Designing a minibinder for a bacterial PTS subunit IIA

How can a small helical protein cover a surface that mixes hydrocarbon with charge? This site on the bacterial PTS sugar transporter subunit IIA sets leucines, valine and alanines beside histidines and charged side chains, and any polar group a binder buries must give up water. The structures and binding outcomes here all come from computation rather than experiment.

Target: MRIHDYLPLTLVNANLTGTQPTSVLTELSQMIADSNEELDATRVLTVLEERERLGSTGIGNGIAIPHSKLPGLRSVILAVGRSAAGIDFDSMDGEPTHIFFVIVAPEDSVGVHLSLLARISALAEDEDVCKAMIRSKSDEDLRNTIIEADERNGD

Starting binder: MREEELEEMLEELEELFKEVRELLKIRRENGKMSEETYKKLREFYADLIAFYLFLTDEMMSGNDGYAEYAEEIKELIEEIEEIFREN

Predicted complex (target, then binder):
């Protein structure tokens, strides 16, 4: 499996404008809802915020992976956002978060959900990839950076 | 009982996540680690994060989907601990 199978350009926003965790997650929840007529942005935001309260998904190197199960969903949805300025997202390394990989998954989706988390985590380990994502100049540039790095990691 | 086992697994993964990240920093700063060990730790780091986030999600939703992966998680923990014993 590869990230490009789950990341259409319509689910990438390299220019998040929110300055706080809630406003960033609101922007991403709205983008997900705009791409999926069956979804309500408020409902997506609610499950993401409830999960985040258990413990931050800011895993370091400027990356967070906000995620949750969403009842009634039929397939996994991946969305990506970039904040040039960075957000205080209570990251494990104490640094600002710039790249947000958002995953919402069906309650019964375990394999795909876990595989996406693993592939994104591998990107987050590579500081040069993280810097390239943070420096991206457009939705297309951000998406290409992610896809090319994921392809280099292989299966 | 199940909830308590999940909490213990989360704590162990958190500790291993921190230790693996620190060893990866050592490799990048001074290169004392072999290329083979570095590659293994990079792979384990990604798996540790993924399982940690996944288990947290299962805990919140009250699901027991983690049971399908419990043996894989234990095997990963054992492999990482073996690397620490060798180094």
């Amino acid at each position: 499996m590869r990230i490009h199978d789950y990341l259409p350009l319509t689910l990438v926003n390299a220019n998040l404008t929110g300055t706080q965790p809630t406003s960033v997650l609101t922007e991403l929840s709205q983008m997900i809802a705009d791409s999926n007529e069956e979804l309500d942005a408020t409902r997506v935001l609610t499950v993401l915020e409830e999960r985040e309260r258990l413990g931050s998904t800011g895993i370091g190197n400027g990356i967070a992976i906000p995620h949750s199960k969403l009842p009634g969903l039929r397939s996994v949805i991946l969305a990506v956002g970039r904040s040039a300025a960075g957000i205080d997202f209570d990251s494990m390394d104490g640094e600002p978060t710039h790249i947000f990989f958002v995953i919402v998954a069906p309650e019964d989706s375990v394999g795909v959900h876990l595989s996406l988390l693993a592939r994104i985590s591998a990107l987050a380990e590579d500081e040069d990839v993280c810097k390239a994502m943070i420096r991206s100049k457009s939705d297309e540039d951000l998406r290409n950076t992610i896809i090319e790095a994921d392809e280099r990691n292989g299966d | 009982m199940r909830e308590e086992e999940l909490e213990e697994m989360l704590e162990e993964l958190e500790e291993l996540f921190k230790e693996v990240r620190e060893l990866l920093k050592i490799r990048r700063e001074n290169g004392k680690m072999s290329e083979e060990t570095y590659k293994k730790l990079r792979e384990f780091y990604a798996d540790l994060i993924a399982f940690y986030l996944f288990l947290t999600d299962e805990m919140m939703s009250g699901n027991d989907g983690y049971a399908e992966y419990a043996e894989e998680i234990k095997e990963l923990i054992e492999e990482i601990e073996e690397i620490f014993r060798e180094n």

The binder's second helix supplies most of the starting interface. Every substitution is in the binder, and each mutant is compared with the running best, initially the starting design.

What does D47->N + L53->Q do? Binder D47 grazes target A118, while L53 rests against target I65, H67 and L117, with a backbone hydrogen bond to H67.

Prediction: The modelled interaction gets much stronger, and this becomes the running best. Q53 keeps those contacts and adds a hydrogen bond to target R51, while N47 still only grazes. The pose shifts, bringing the first helix against target D108 and V110 and losing some packing on M92 and E125. Glutamine plausibly suits this partly polar spot, though neither substitution is tested alone.

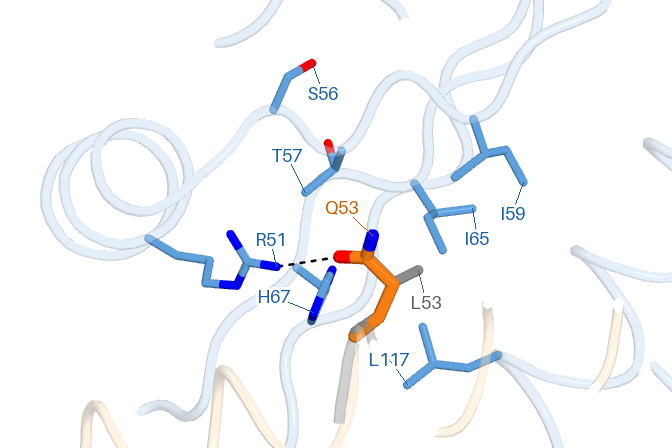
L53->Q near target R51, H67 and L117, with the old side chain gray, the new one orange and target residues blue. Here and below, any dashes link polar atoms that lie close in one sampled model; the text counts only contacts that most of the models share.

How about A50->P + E81->K? Binder A50 sits against target L117 and A118, and E81 just brushes target M92.

Prediction: Computed binding goes down sharply, and no reliable pose emerges. Proline lacks the backbone hydrogen a helix needs, so distortion of the main binding helix is a likely cause.

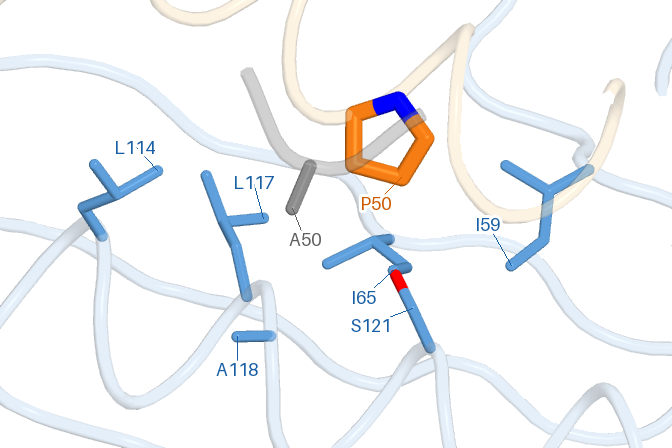
A50->P beside target L114, L117 and A118.

What follows from Q53->L + D57->T? Binder Q53 hydrogen-bonds to target R51, and D57 forms a salt bridge with R51 and hydrogen bonds with target H67 and H113.

Prediction: The pair is predicted to destabilize the complex. Binder T57 hydrogen-bonds to R51 and H67, but the salt bridge and the H113 bond disappear. L53 cannot bond to R51, and the first helix loses contacts with target D108 and V110. Either substitution could be responsible.

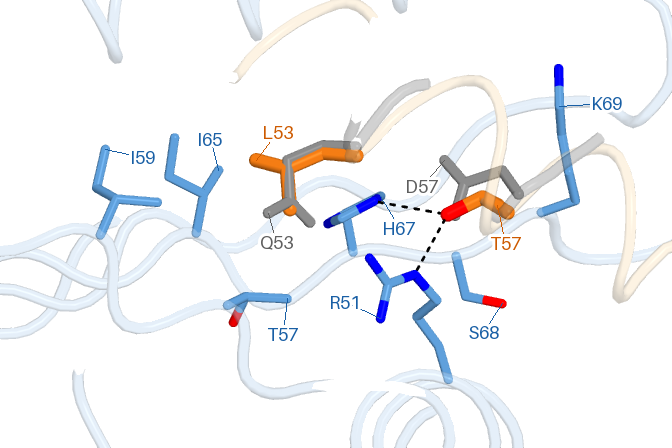
Q53->L + D57->T near target R51, I65 and H67.

And Q53->L + M60->G? Alongside Q53 and its bond to target R51, this changes binder M60, which lies against target E50, R51 and L54.

Prediction: The modelled interaction gets much weaker. G60 hardly reaches L54, the pose shifts, and the same first-helix contacts go. Both mutants that restore leucine lose the bond from position 53 to R51, suggesting that it helps position the binder.

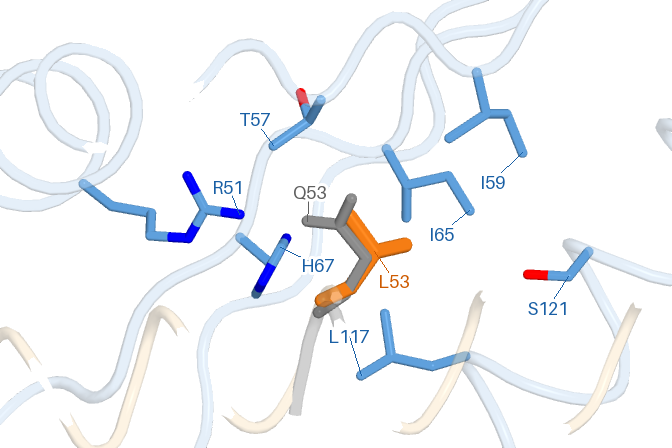
Q53->L among target R51, I59, H67 and L117.

Where does R42->N + I49->R lead? Binder R42 forms a salt bridge with target E125, and I49 nestles against target I59, M92 and S121.

Prediction: Computed binding falls steeply. N42 merely rests on E125, while R49 takes over the salt bridge and hydrogen-bonds to the I59 backbone. However, contacts with M92 and S121 vanish, as does Q53's backbone bond to target H67. The new polar bonds apparently cannot repay the disturbed fit.

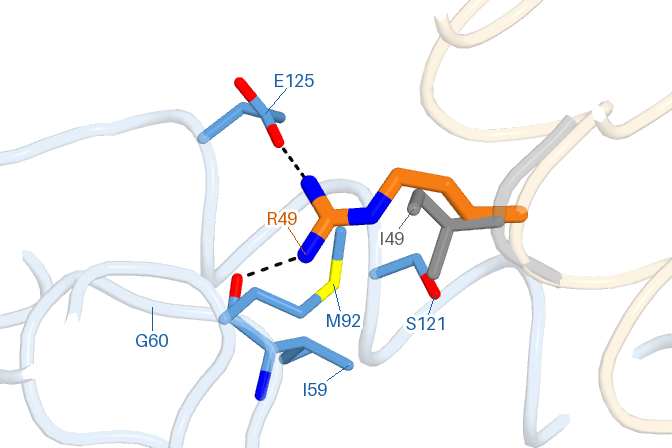
I49->R near target I59, S121 and E125.

What happens with F51->Y + F54->L? Both binder phenylalanines touch target L114, and F54 also covers target V110 and H113.

Prediction: This mutant is predicted to destabilize the complex severely, and it finds no dependable pose. An added hydroxyl and a lost ring may both suit this greasy patch poorly, but their effects cannot be separated.

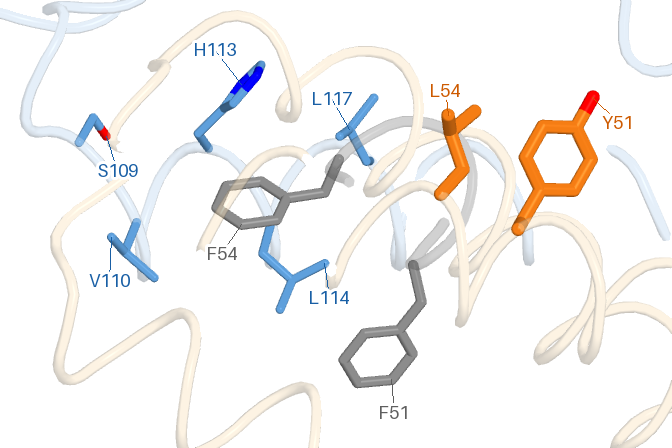
F51->Y + F54->L, laid onto the running best's pose, near target V110, H113 and L114.

What about F54->H + T56->E? Binder F54 lies over target V110, H113 and L114, while T56 leans on target R51 and L54.

Prediction: The modelled interaction gets far weaker, again without a trustworthy pose. Histidine keeps a ring but is more polar, so it may cover the patch badly. Glutamate might pair with R51, but it would also put charge beside L54.

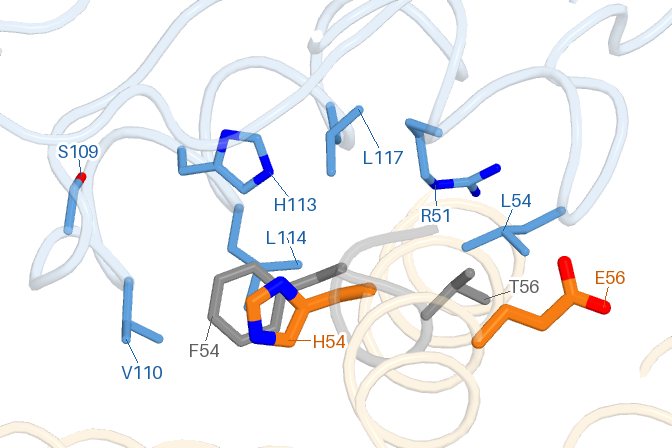
F54->H + T56->E near target R51, L54, V110 and L114.

How does R42->H + Y45->K fare? Both binder residues meet target E125, R42 through a salt bridge and Y45 through packing.

Prediction: Computed binding goes up, giving a new running best. K45 both lies against E125 and forms a salt bridge with it, H42 hydrogen-bonds to it, and binder A46 settles onto target A122. The carboxylate seems better served by this pair of polar partners.

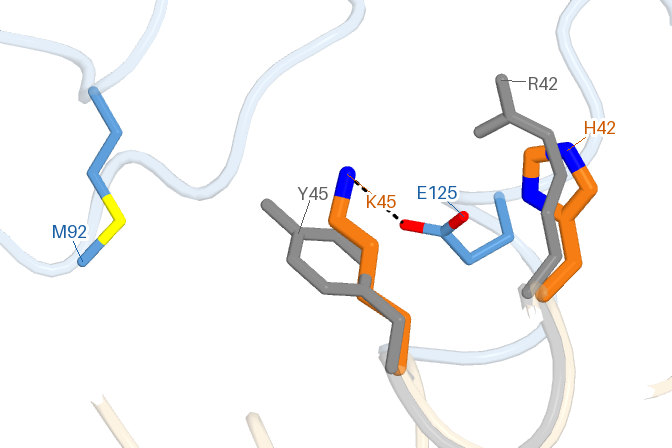
R42->H + Y45->K with target M92 and E125.

What comes of K45->L + Q53->Y? Binder K45 pairs with target E125, and Q53 bonds to target R51 and, through its backbone, H67.

Prediction: The modelled interaction weakens greatly. L45 makes no lasting contact, and Y53 lies against H67 and target L117 without either hydrogen bond. The first helix trades target D108 and V110 for L54. Losing polar anchors at two separate places probably explains the drop.

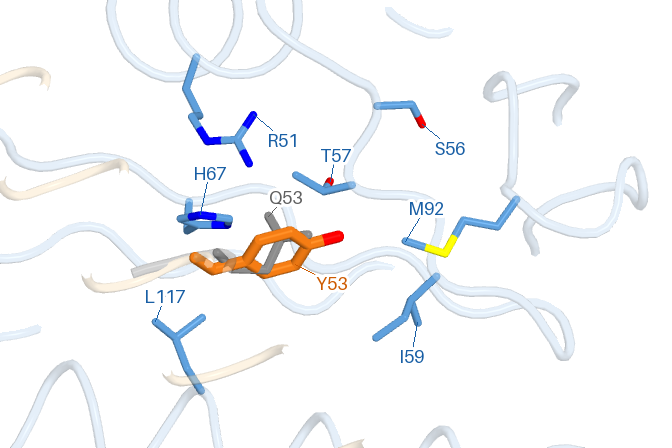
Q53->Y near target R51, H67 and L117.

What would H42->N + A50->F change? Binder H42 hydrogen-bonds to target E125, and A50 fits against target L117 and A118.

Prediction: Computed binding goes down a long way. N42 scarcely reaches E125, the pose shifts, and F50, despite its size, only skims L117. The ring likely lacks room where the helices approach closely, although the lost hydrogen bond may contribute.

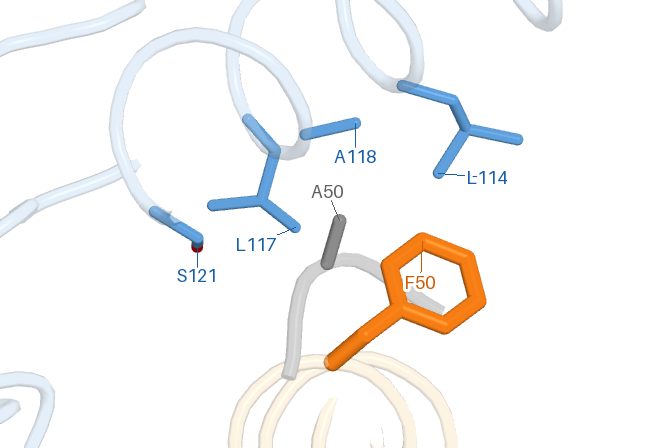
A50->F facing target L114, L117, A118 and S121.

What of D57->T + M60->G together? Binder D57 engages target R51, H67 and H113, and M60 covers target E50, R51 and L54.

Prediction: The pair is predicted to stabilize the complex and becomes the running best. Binder T57 rests on R51 and hydrogen-bonds to it and H67, while G60 hardly touches L54. Binder Q53 gains contact with target T57, and F54 with target L117, so smaller side chains may let the helix seat better. Each substitution fared poorly alongside Q53->L, which casts suspicion on that leucine, although the background has also changed.

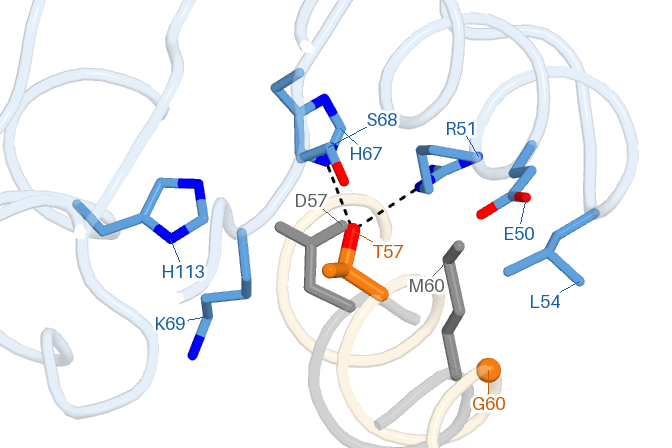
D57->T + M60->G near target E50, R51, L54 and H67.

Does S61->Y + A67->E matter? Neither binder residue has a persistent contact with the target.

Prediction: Computed binding stays about level, so the running best stands. Y61 lies against target K69 and hydrogen-bonds to its backbone and to target S68, while E67 stays out of contact. The contacts do not explain the lack of gain.

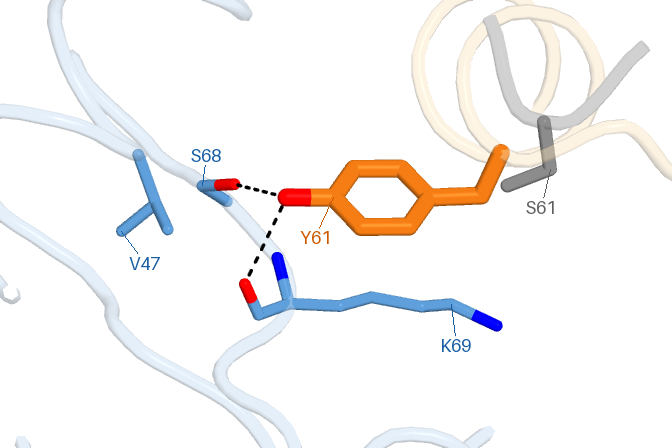
S61->Y with target V47, S68 and K69.

What if the pair is R28->K + S61->Y? In the running best, binder R28, like S61, has no steady target partner.

Prediction: The modelled interaction is essentially unchanged, and the pair is not kept. Y61 makes the same contacts, and K28 finds none. Perhaps the tyrosine's bonds merely replace bonds to water.

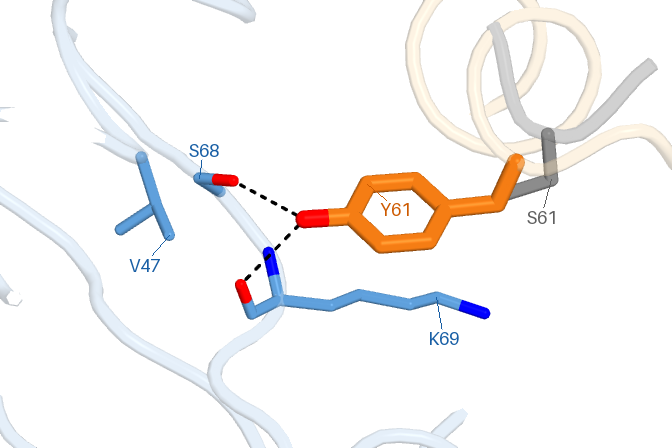
S61->Y beside target S68 and K69.

How does the complex respond to A46->G + F54->L? Binder A46 touches target S121 and A122, and F54 spans target V110, H113, L114 and L117.

Prediction: The modelled interaction gets weaker. G46 only brushes S121 and target E125, and binder L54 no longer reaches V110. Both substitutions remove nonpolar surface, and glycine may also loosen the helix here.

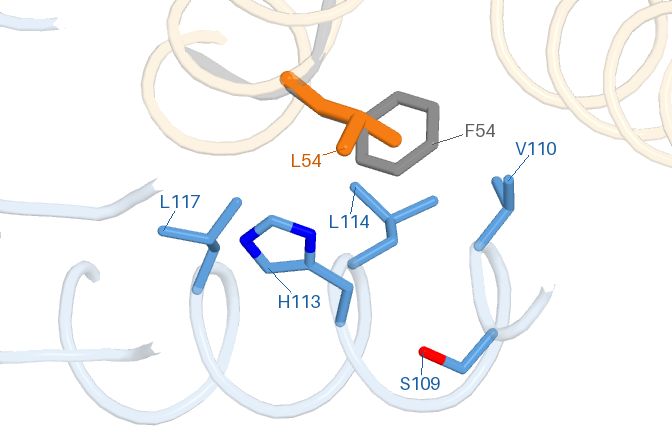
F54->L facing target V110, H113, L114 and L117.

What does T37->D + S61->Y bring? Neither binder T37 nor S61 holds a regular contact with the target.

Prediction: Computed binding barely moves, leaving the running best in place. D37 gains no partner, and Y61 again meets target S68 and K69. The same result with different companions suggests that this tyrosine is about neutral.

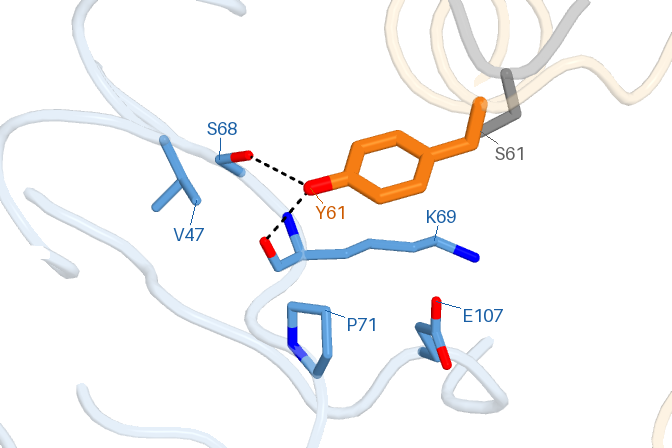
S61->Y near target S68, K69, P71 and E107.

What is the effect of I49->M + A50->K? Binder I49 contacts target I59 and S121, and A50 contacts target L117 and A118.

Prediction: These substitutions are predicted to destabilize the complex. M49 additionally reaches target M92, and K50 reaches L114, but binder A46 loses target A122 and F51 loses L114. The longer side chains may displace their neighbors, and lysine brings charge to a nonpolar patch.

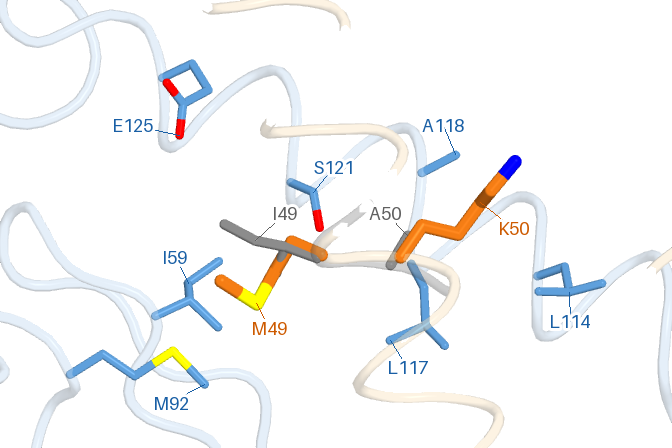
I49->M + A50->K near target I59, M92, L114 and L117.

The overall best carries D47->N + L53->Q, R42->H + Y45->K and D57->T + M60->G, and its predicted binding is much stronger than the starting design's.

Final binder: MREEELEEMLEELEELFKEVRELLKIRRENGKMSEETYKKLHEFKANLIAFYQFLTTEMGSGNDGYAEYAEEIKELIEEIEEIFREN

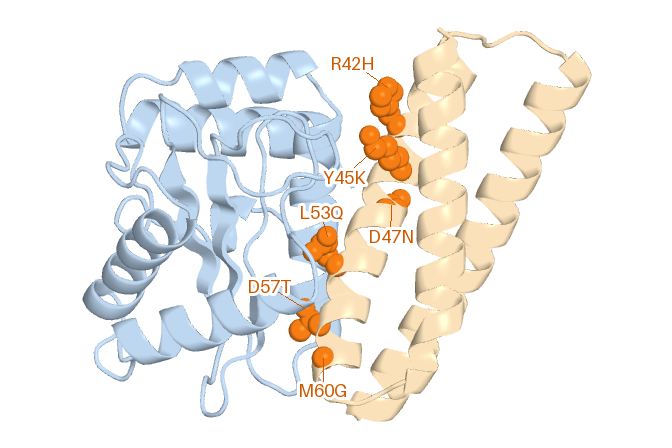
The whole final complex, with the target pale blue, the binder pale orange and side chains that differ from the start as orange spheres.

What, then, does this target want? Allowing that substitutions come in pairs, the predictions favor a helix with a snug nonpolar center and polar partners on either side. Binder A46 and A50 stay small against target L117, A118, S121 and A122, and I49 covers target I59. Binder F51 and F54 shield the patch around target L114, helped by the first helix. On one side, binder H42 and K45 engage target E125. On the other, binder Q53 and T57 hydrogen-bond to target R51 and H67, with T56 against R51, E58 paired with target K69, and glycine at 60.

The predictions argue against proline or bulk at binder position 50, arginine at 49, leucine or tyrosine at 53, and a smaller or more polar residue at 54. Extra contacts at the edge, such as those of binder Y61, bring no clear computed gain.